Side-chain swaps in a minibinder against a DUF2187 protein

The target is a DUF2187 domain-containing protein from Sporosarcina.

Target sequence: MKELIRLAFPRKDRPISDFVASRYVDEVISFNRNQHEVSGTIHKILENSVIVKISEADAEQIGAASNMTVVAHKNYTVE

Starting binder sequence: LSKKALKFMIEVIEDIIDAADGLSKEQLRELKRLKRELERALKTGELPEKALKFFLEIIQGKKFNFEEIGKDELEYYLERFREFQ

A model of the two together, with the target as the first chain:
């Protein structure tokens, strides 16, 4: 029986992982923006990012246009 | 074009630069130039017509194909931009 070594195909996709699959709406997450650590809640989960609801005070502090901001999956953490 | 819309446009460009790993040197240079033009417009109050057109082409998916910026992200950006005008 011949054994074939399968070559791993490098993928340039975002790391879609168990981490991303475990995210849920209203989950608390943390990220750094403009030298501030900000916490917020997931409003919507997109393919490559989350839309995060933050306080108006935090939005002003980080210079966001509104209390909704987009954070790539690689750029936030959960508890 | 409101200041809120300009701030949002700058925010979107920063998000793209931070998220898209596959940018060419030329693409990165173009995005940074666009960001600078929008930042200037924010300070001066002048209408950045060329920069606005280029930004809209990006978020409509007519420029740059980013694997890290999907259709859902682009649709969200466009919707929010229209709200902030």
């Amino acid at each position: 029986m011949k054994e074939l070594i399968r070559l791993a195909f490098p993928r340039k996709d975002r790391p879609i992982s168990d981490f991303v699959a475990s995210r849920y709406v209203d989950e608390v997450i943390s990220f750094n923006r403009n030298q501030h650590e900000v916490s917020g809640t997931i409003h919507k989960i997109l393919e490559n990012s989350v839309i995060v609801k933050i306080s108006e005070a935090d939005a002003e502090q980080i210079g966001a246009a509104s209390n909704m901001t987009v954070v790539a999956h690689k750029n936030y953490t959960v508890e | 074009l409101s200041k809120k819309a300009l701030k949002f446009m700058i925010e979107v460009i920063e998000d793209i630069i931070d998220a898209a790993d596959g940018l060419s040197k030329e693409q990165l240079r173009e995005l940074k130039r666009l960001k600078r033009e929008l930042e200037r417009a924010l300070k001066t109050g002048e209408l950045p017509e060329k920069a606005l057109k280029f930004f809209l082409e990006i978020i409509q998916g007519k420029k740059f194909n980013f694997e890290e910026i999907g259709k859902d992200e682009l649709e969200y950006y466009l919707e929010r931009f229209r709200e902030f005008q």

Every structure and binding outcome described here is computed rather than measured.

The first step makes two swaps in the binder's fourth helix. For E73N/Y76W, predicted binding to the target is higher. W76 keeps the tyrosine's contacts with target I51 and V70 and also reaches L46, covering more of this hydrophobic patch. N73, like the glutamate before it, hydrogen bonds around target N48 and S49, but brings no negative charge near target E47. In the first helix, binder D15 and D18 gain hydrogen bonds, while K4 and F8 leave target A65, and binder D21 loses its salt bridge to target K74. Either swap could account for the gain, and both are carried forward.

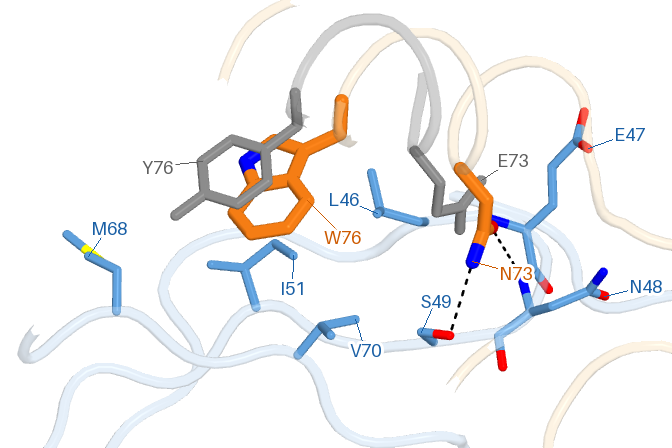
E73N/Y76W is shown with target L46, E47, N48, S49, I51 and V70, with old side chains gray, new ones orange and target residues blue. These views use one predicted model apiece and draw its polar contacts as dashes; only those that persist from model to model count as bonds in the text.

Next, E11K/D18E, in the first helix, appears to impair modelled binding severely. Binder E11 rests against target A64 and hydrogen bonds to T69 and the backbone of A65. Lysine cannot accept such bonds and only grazes A65. The longer binder E18 finds a salt bridge with target R33 and lies along V70 to A72, but the binder shifts and its D15 loses its hydrogen bonds. The new contacts seem not to repay those lost, and neither swap is kept.

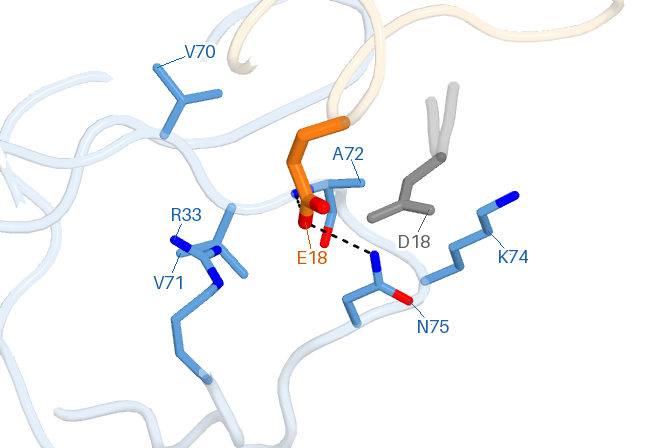
D18E is shown with target R33, V70, V71, A72, K74 and N75.

The L23I substitution, in a binder loop, reduces predicted affinity for the target. Neither side chain has a lasting contact there, yet binder A19, I69 and K71 lose theirs, while K4 regains target A65. Branching closer to the backbone may alter how the binder's loops settle, though no direct contact explains the result. L23 stays.

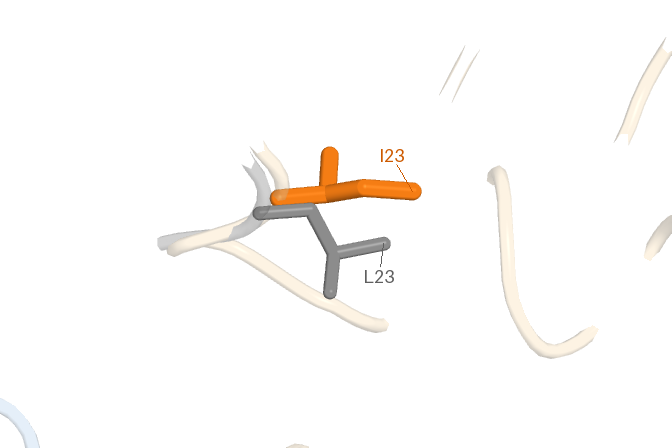
L23I is shown with no target residue near enough to draw.

The E11L/N73F variant is expected to lose much of its affinity for the target. It has no reliable bound structure, so its contacts cannot be read. Each swap replaces a hydrogen-bonding group with a hydrophobic one, facing target A65 and T69 in one case and target E47 to S49 in the other. That plausibly leaves polar groups without partners, and the pair is dropped.

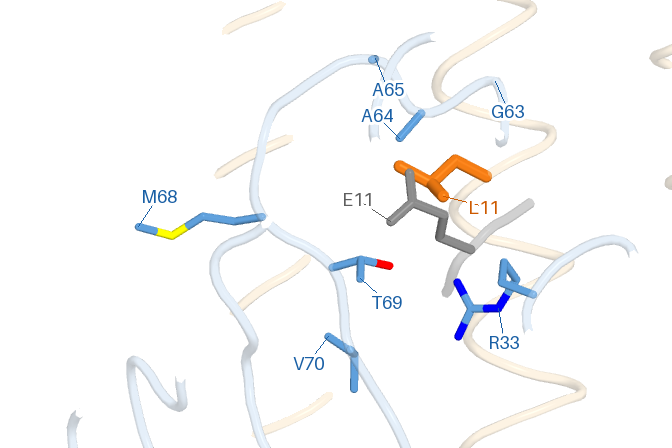
E11L is shown with target R33, A64, A65 and T69.

For D15F/I69F, computed binding is far lower. Binder D15, in the first helix, touches target V70 and hydrogen bonds to S49 and the backbone of A72. Phenylalanine sits against the same residues but cannot form those bonds. In the loop before the fourth helix, binder F69 loses the backbone hydrogen bond that I69 makes to target N48, and binder A19 and K71 also lose contact. Added bulk seems a poor exchange for this bonding, and the best design so far stands.

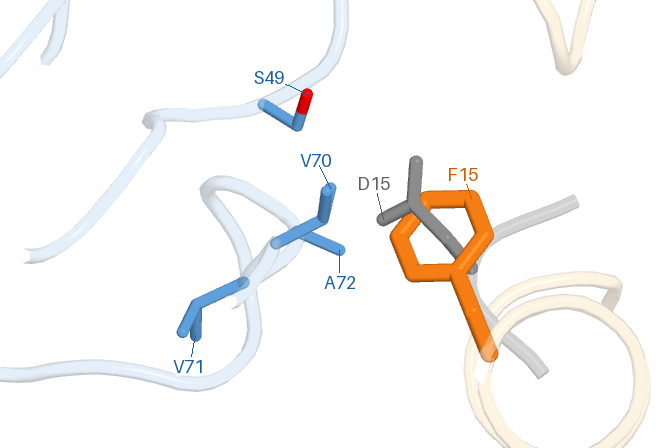
D15F is shown with target S49, V70, V71 and A72.

E11A/D15L appears to impair predicted binding sharply, and no dependable placement on the target emerges. The swaps remove the carboxylates through which the first helix bonds to target S49, A65, T69 and A72. Losing these anchors is the likely cause, though their shares cannot be separated. Both acidic residues stay.

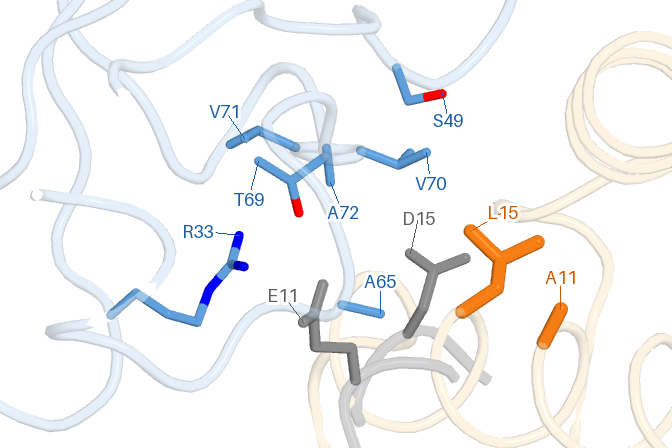
E11A/D15L is shown with target S49, A65, T69, V70 and A72.

The D21M/F84W double substitution reduces modelled affinity. Binder M21 only brushes target R14, from a loop position where the aspartate has no regular partner. Near the end of the fourth helix, W84 keeps the phenylalanine's contact with target A65 and adds S66. These contacts do not explain the decline, and neither swap is kept.

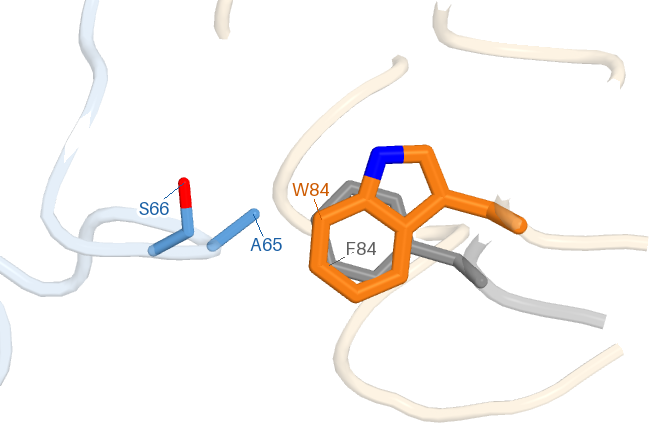
F84W is shown with target A65 and S66.

The I69N/N73S variant is predicted to lose a great deal of affinity, and its position on the target is uncertain. Both original residues hydrogen bond to target N48, I69 through its own backbone. Serine may be too short to reproduce the bonding of N73, and a polar residue at 69 may unsettle the binder's loop. The pair is discarded.

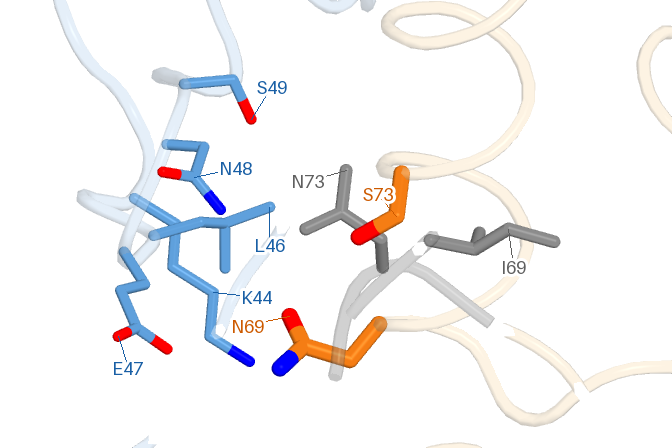
I69N/N73S is shown with target L46, E47, N48 and S49.

For D15V/G70Y, predicted binding is much lower, again without a trustworthy complex. Valine cannot make the hydrogen bonds of binder D15 to target S49 and A72. Binder G70 only skims target E47 and N48, and tyrosine there could crowd the loop or restrict a backbone shape that glycine allows. Either swap may be responsible, and both are dropped.

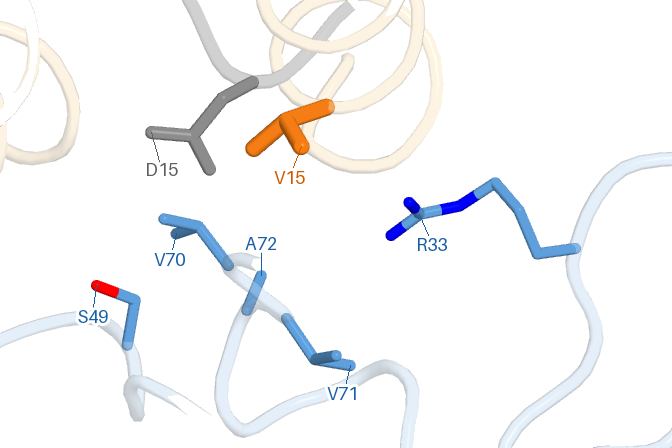
D15V is shown with target R33, S49, V70 and A72.

A19S/D21K appears to improve computed binding to the target. At the end of the first helix, S19 nestles against target N48 and A72 just as alanine does. In the adjoining loop, K21 hydrogen bonds to target N48, whereas D21 has no regular partner. Lysine's reach may help, as may having less negative charge near the loop holding target E47, but this step does not isolate either swap. Both join the best design so far.

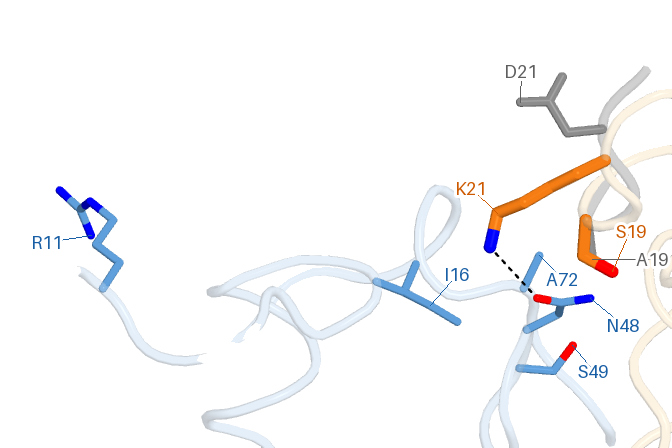
A19S/D21K is shown with target N48, S49 and A72.

The E11R/D72N double substitution greatly reduces predicted affinity and leaves no credible bound arrangement. Arginine reverses the charge of binder E11 and cannot accept its hydrogen bonds from target A65 and T69. D72N, in the fourth helix, is chemically milder, removing a negative charge beside target E47. The arginine is the likelier cause, though that is an inference, and neither swap is kept.

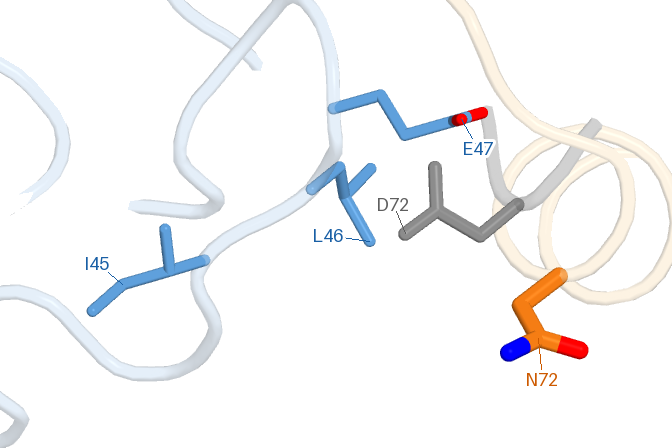
D72N is shown with target I45, L46 and E47, with the variant laid onto the earlier design's pose.

The I69V variant is expected to keep about the same affinity as the best design so far. Valine preserves the hydrogen bond to target N48, which comes from the binder's backbone. A slightly smaller side chain with the same branching probably holds the loop in much the same shape. With no clear gain, I69 stays.

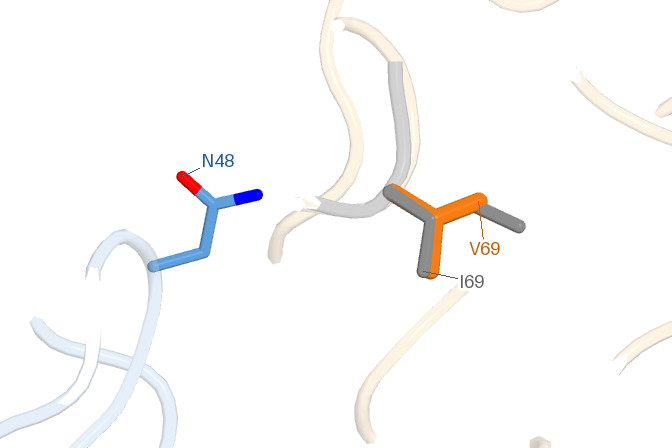
I69V is shown with target N48.

For E11I/K21R, modelled binding is lower. Binder I11 still leans on target A64 but gives up the hydrogen bonds to A65 and T69, and binder K7 loses touch with target A64. R21 exchanges the lysine's bond to target N48 for a place against target R14, where the positive charges may repel. Both swaps carry plausible costs, and both are dropped.

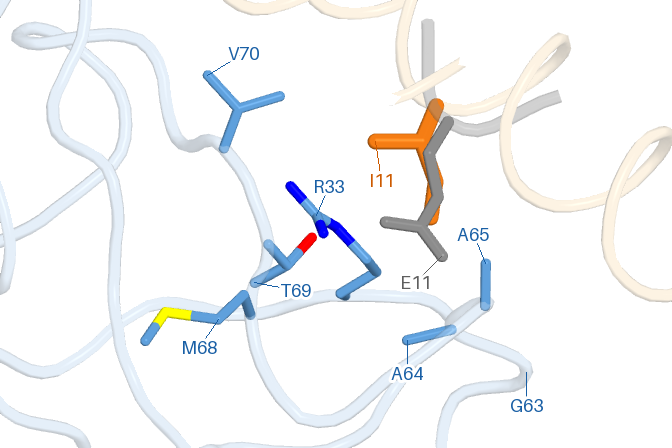
E11I is shown with target A64, A65, M68 and T69.

K7Y/E68L appears to impair predicted binding. In the first helix, K7 lies across target A64 and A65, while tyrosine meets only A65. Binder loop position 68 makes only a glancing contact with target N48, as either glutamate or leucine. The flexible lysine may follow the target's surface better than a rigid ring, but the contact changes are small and explain little. The pair is set aside.

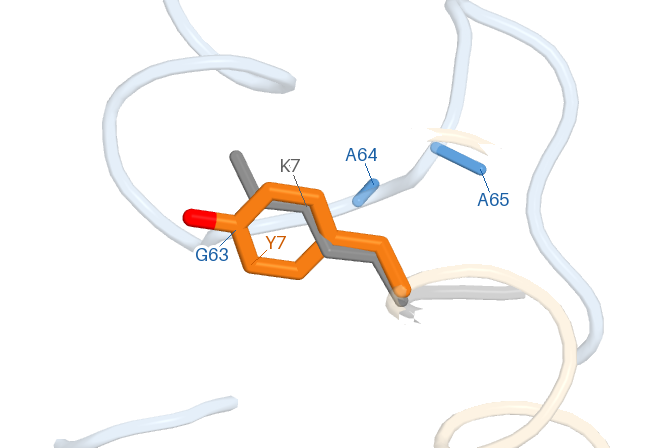
K7Y is shown with target G63, A64 and A65.

The E11D substitution sharply reduces computed affinity. This step is instructive because it keeps the charge and removes just one methylene group. The hydrogen bonds to target T69 and the backbone of A65 disappear, leaving only faint contacts with these and nearby residues. Negative charge alone therefore seems insufficient, and the carboxylate apparently needs glutamate's length to reach its partners. E11 stays.

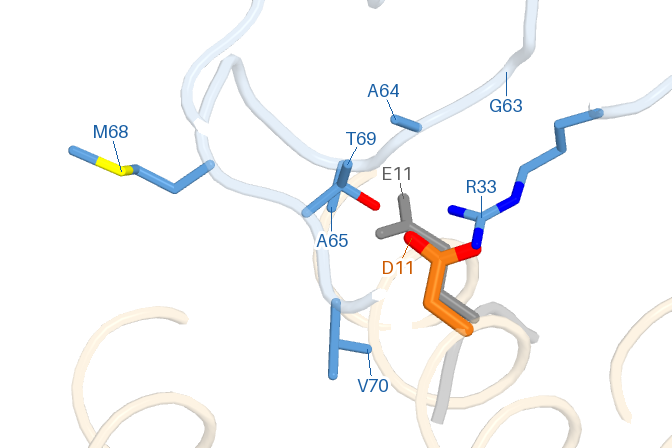
E11D is shown with target R33, A64, A65, T69 and V70.

The D72S variant is predicted to gain affinity for the target. Binder D72 sits against target L46 and E47, with its carboxylate close to that of E47. Serine keeps the contact with L46 and the hydrogen bond to the E47 backbone while shedding the charge. Relief of repulsion is the likely reason, a benefit that E11R may have masked when paired with D72N. Here the swap comes alone, so it earns the credit and is carried forward.

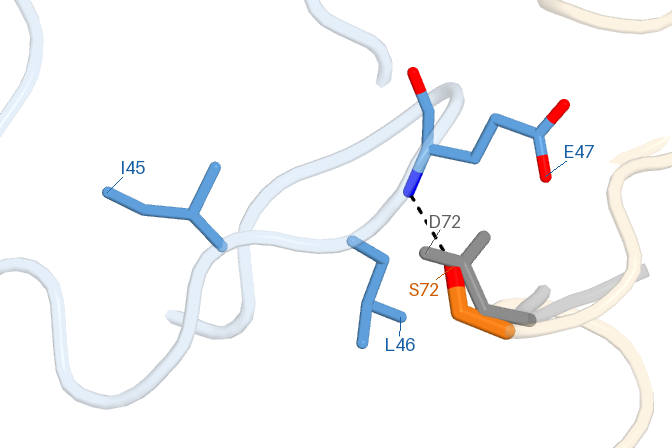
D72S is shown with target I45, L46 and E47.

For E11D/K21E, predicted binding is lower. This time binder D11 holds a hydrogen bond to the backbone of target A65, but it still loses T69 and the packing against A64, again suggesting too short a reach. Binder K21 no longer has a persistent target contact in the best design so far, and E21 finds none either. Neither swap is kept.

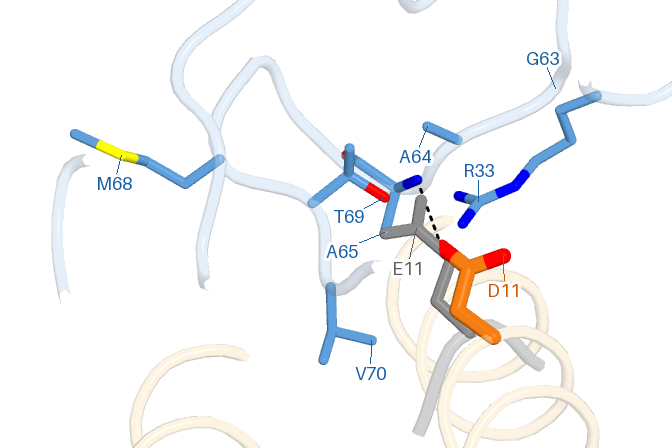
E11D is shown with target G63, A64, A65 and T69.

D15E/E68F appears to impair modelled binding heavily. Binder E15 touches target S49 and V70 but lacks the aspartate's hydrogen bonds to S49 and A72. Binder F68 gains a backbone hydrogen bond to target N48, and binder Y77 replaces W76 against target V70. The swaps are not separated, but the lost bonds suggest that a carboxylate can be carried too far as well as fall short. The best design so far is unchanged.

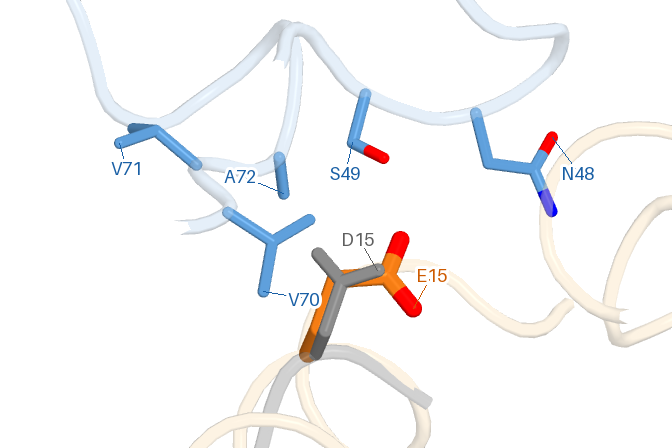
D15E is shown with target N48, S49, V70 and A72.

The K4R/N73D double substitution reduces predicted affinity. Early in the first helix, R4 turns a faint contact with target A65 into packing and a hydrogen bond to its backbone. Binder D73 still bonds to the target backbone from E47 to S49, but places a negative charge near E47. Meanwhile, binder S72 slips off target L46 and binder W76 off target V70. Repulsion plausibly outweighs the arginine's new contacts, and the pair is dropped.

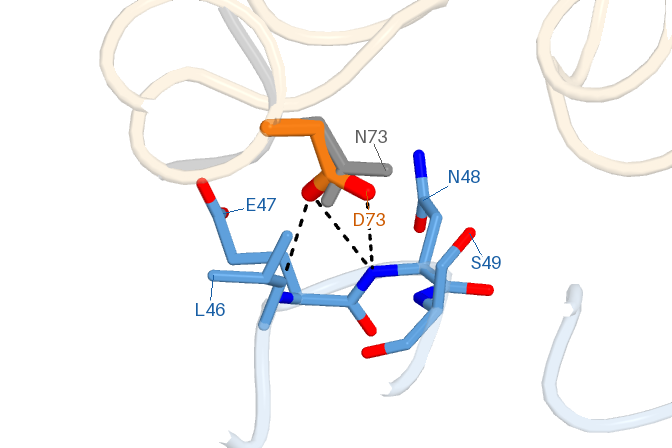
N73D is shown with target L46, E47, N48 and S49.

The best design overall carries A19S/D21K/D72S/E73N/Y76W. It is predicted to bind far better than the starting design, and its interface is modelled with confidence.

Final binder sequence: LSKKALKFMIEVIEDIIDSAKGLSKEQLRELKRLKRELERALKTGELPEKALKFFLEIIQGKKFNFEEIGKSNLEWYLERFREFQ

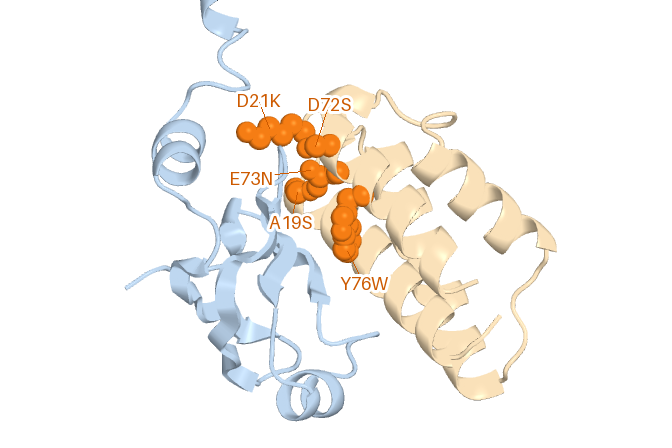
The final complex is shown with the target pale blue, the binder pale orange and the side chains that differ from the start as orange spheres.

The predictions favor a binder whose first helix presents hydrogen-bond acceptors at precise distances. Binder position 11 is best as glutamate, reaching target T69 and the backbone of A65, and position 15 as aspartate, meeting target S49 and the backbone of A72. Every variant that changes either has weaker predicted binding, although only position 11 is changed alone. Around them, binder K7 lies on target A64 and A65, binder D18 bonds to target K74 and N75, and a small residue at 19 fits against target N48 and A72. Binder K21 arrives together with S19 but has no lasting contact in the final model.

On the fourth helix, the predictions favor neutral polar side chains facing target E47 to S49, with serine at 72 and asparagine at 73, along with a large aromatic at 76 over target L46, I51 and V70. Binder I69 and K71 bond through their backbones, and valine serves about as well at 69. Binder R80 and F84 complete the interface at target S66 and A65, respectively.

The predictions argue against negative charge near target E47, against hydrophobic replacements for the binder's hydrogen-bonding residues at 11, 15 and 73, and against changing the length of the acidic side chains at 11 and 15, even when their charge is preserved.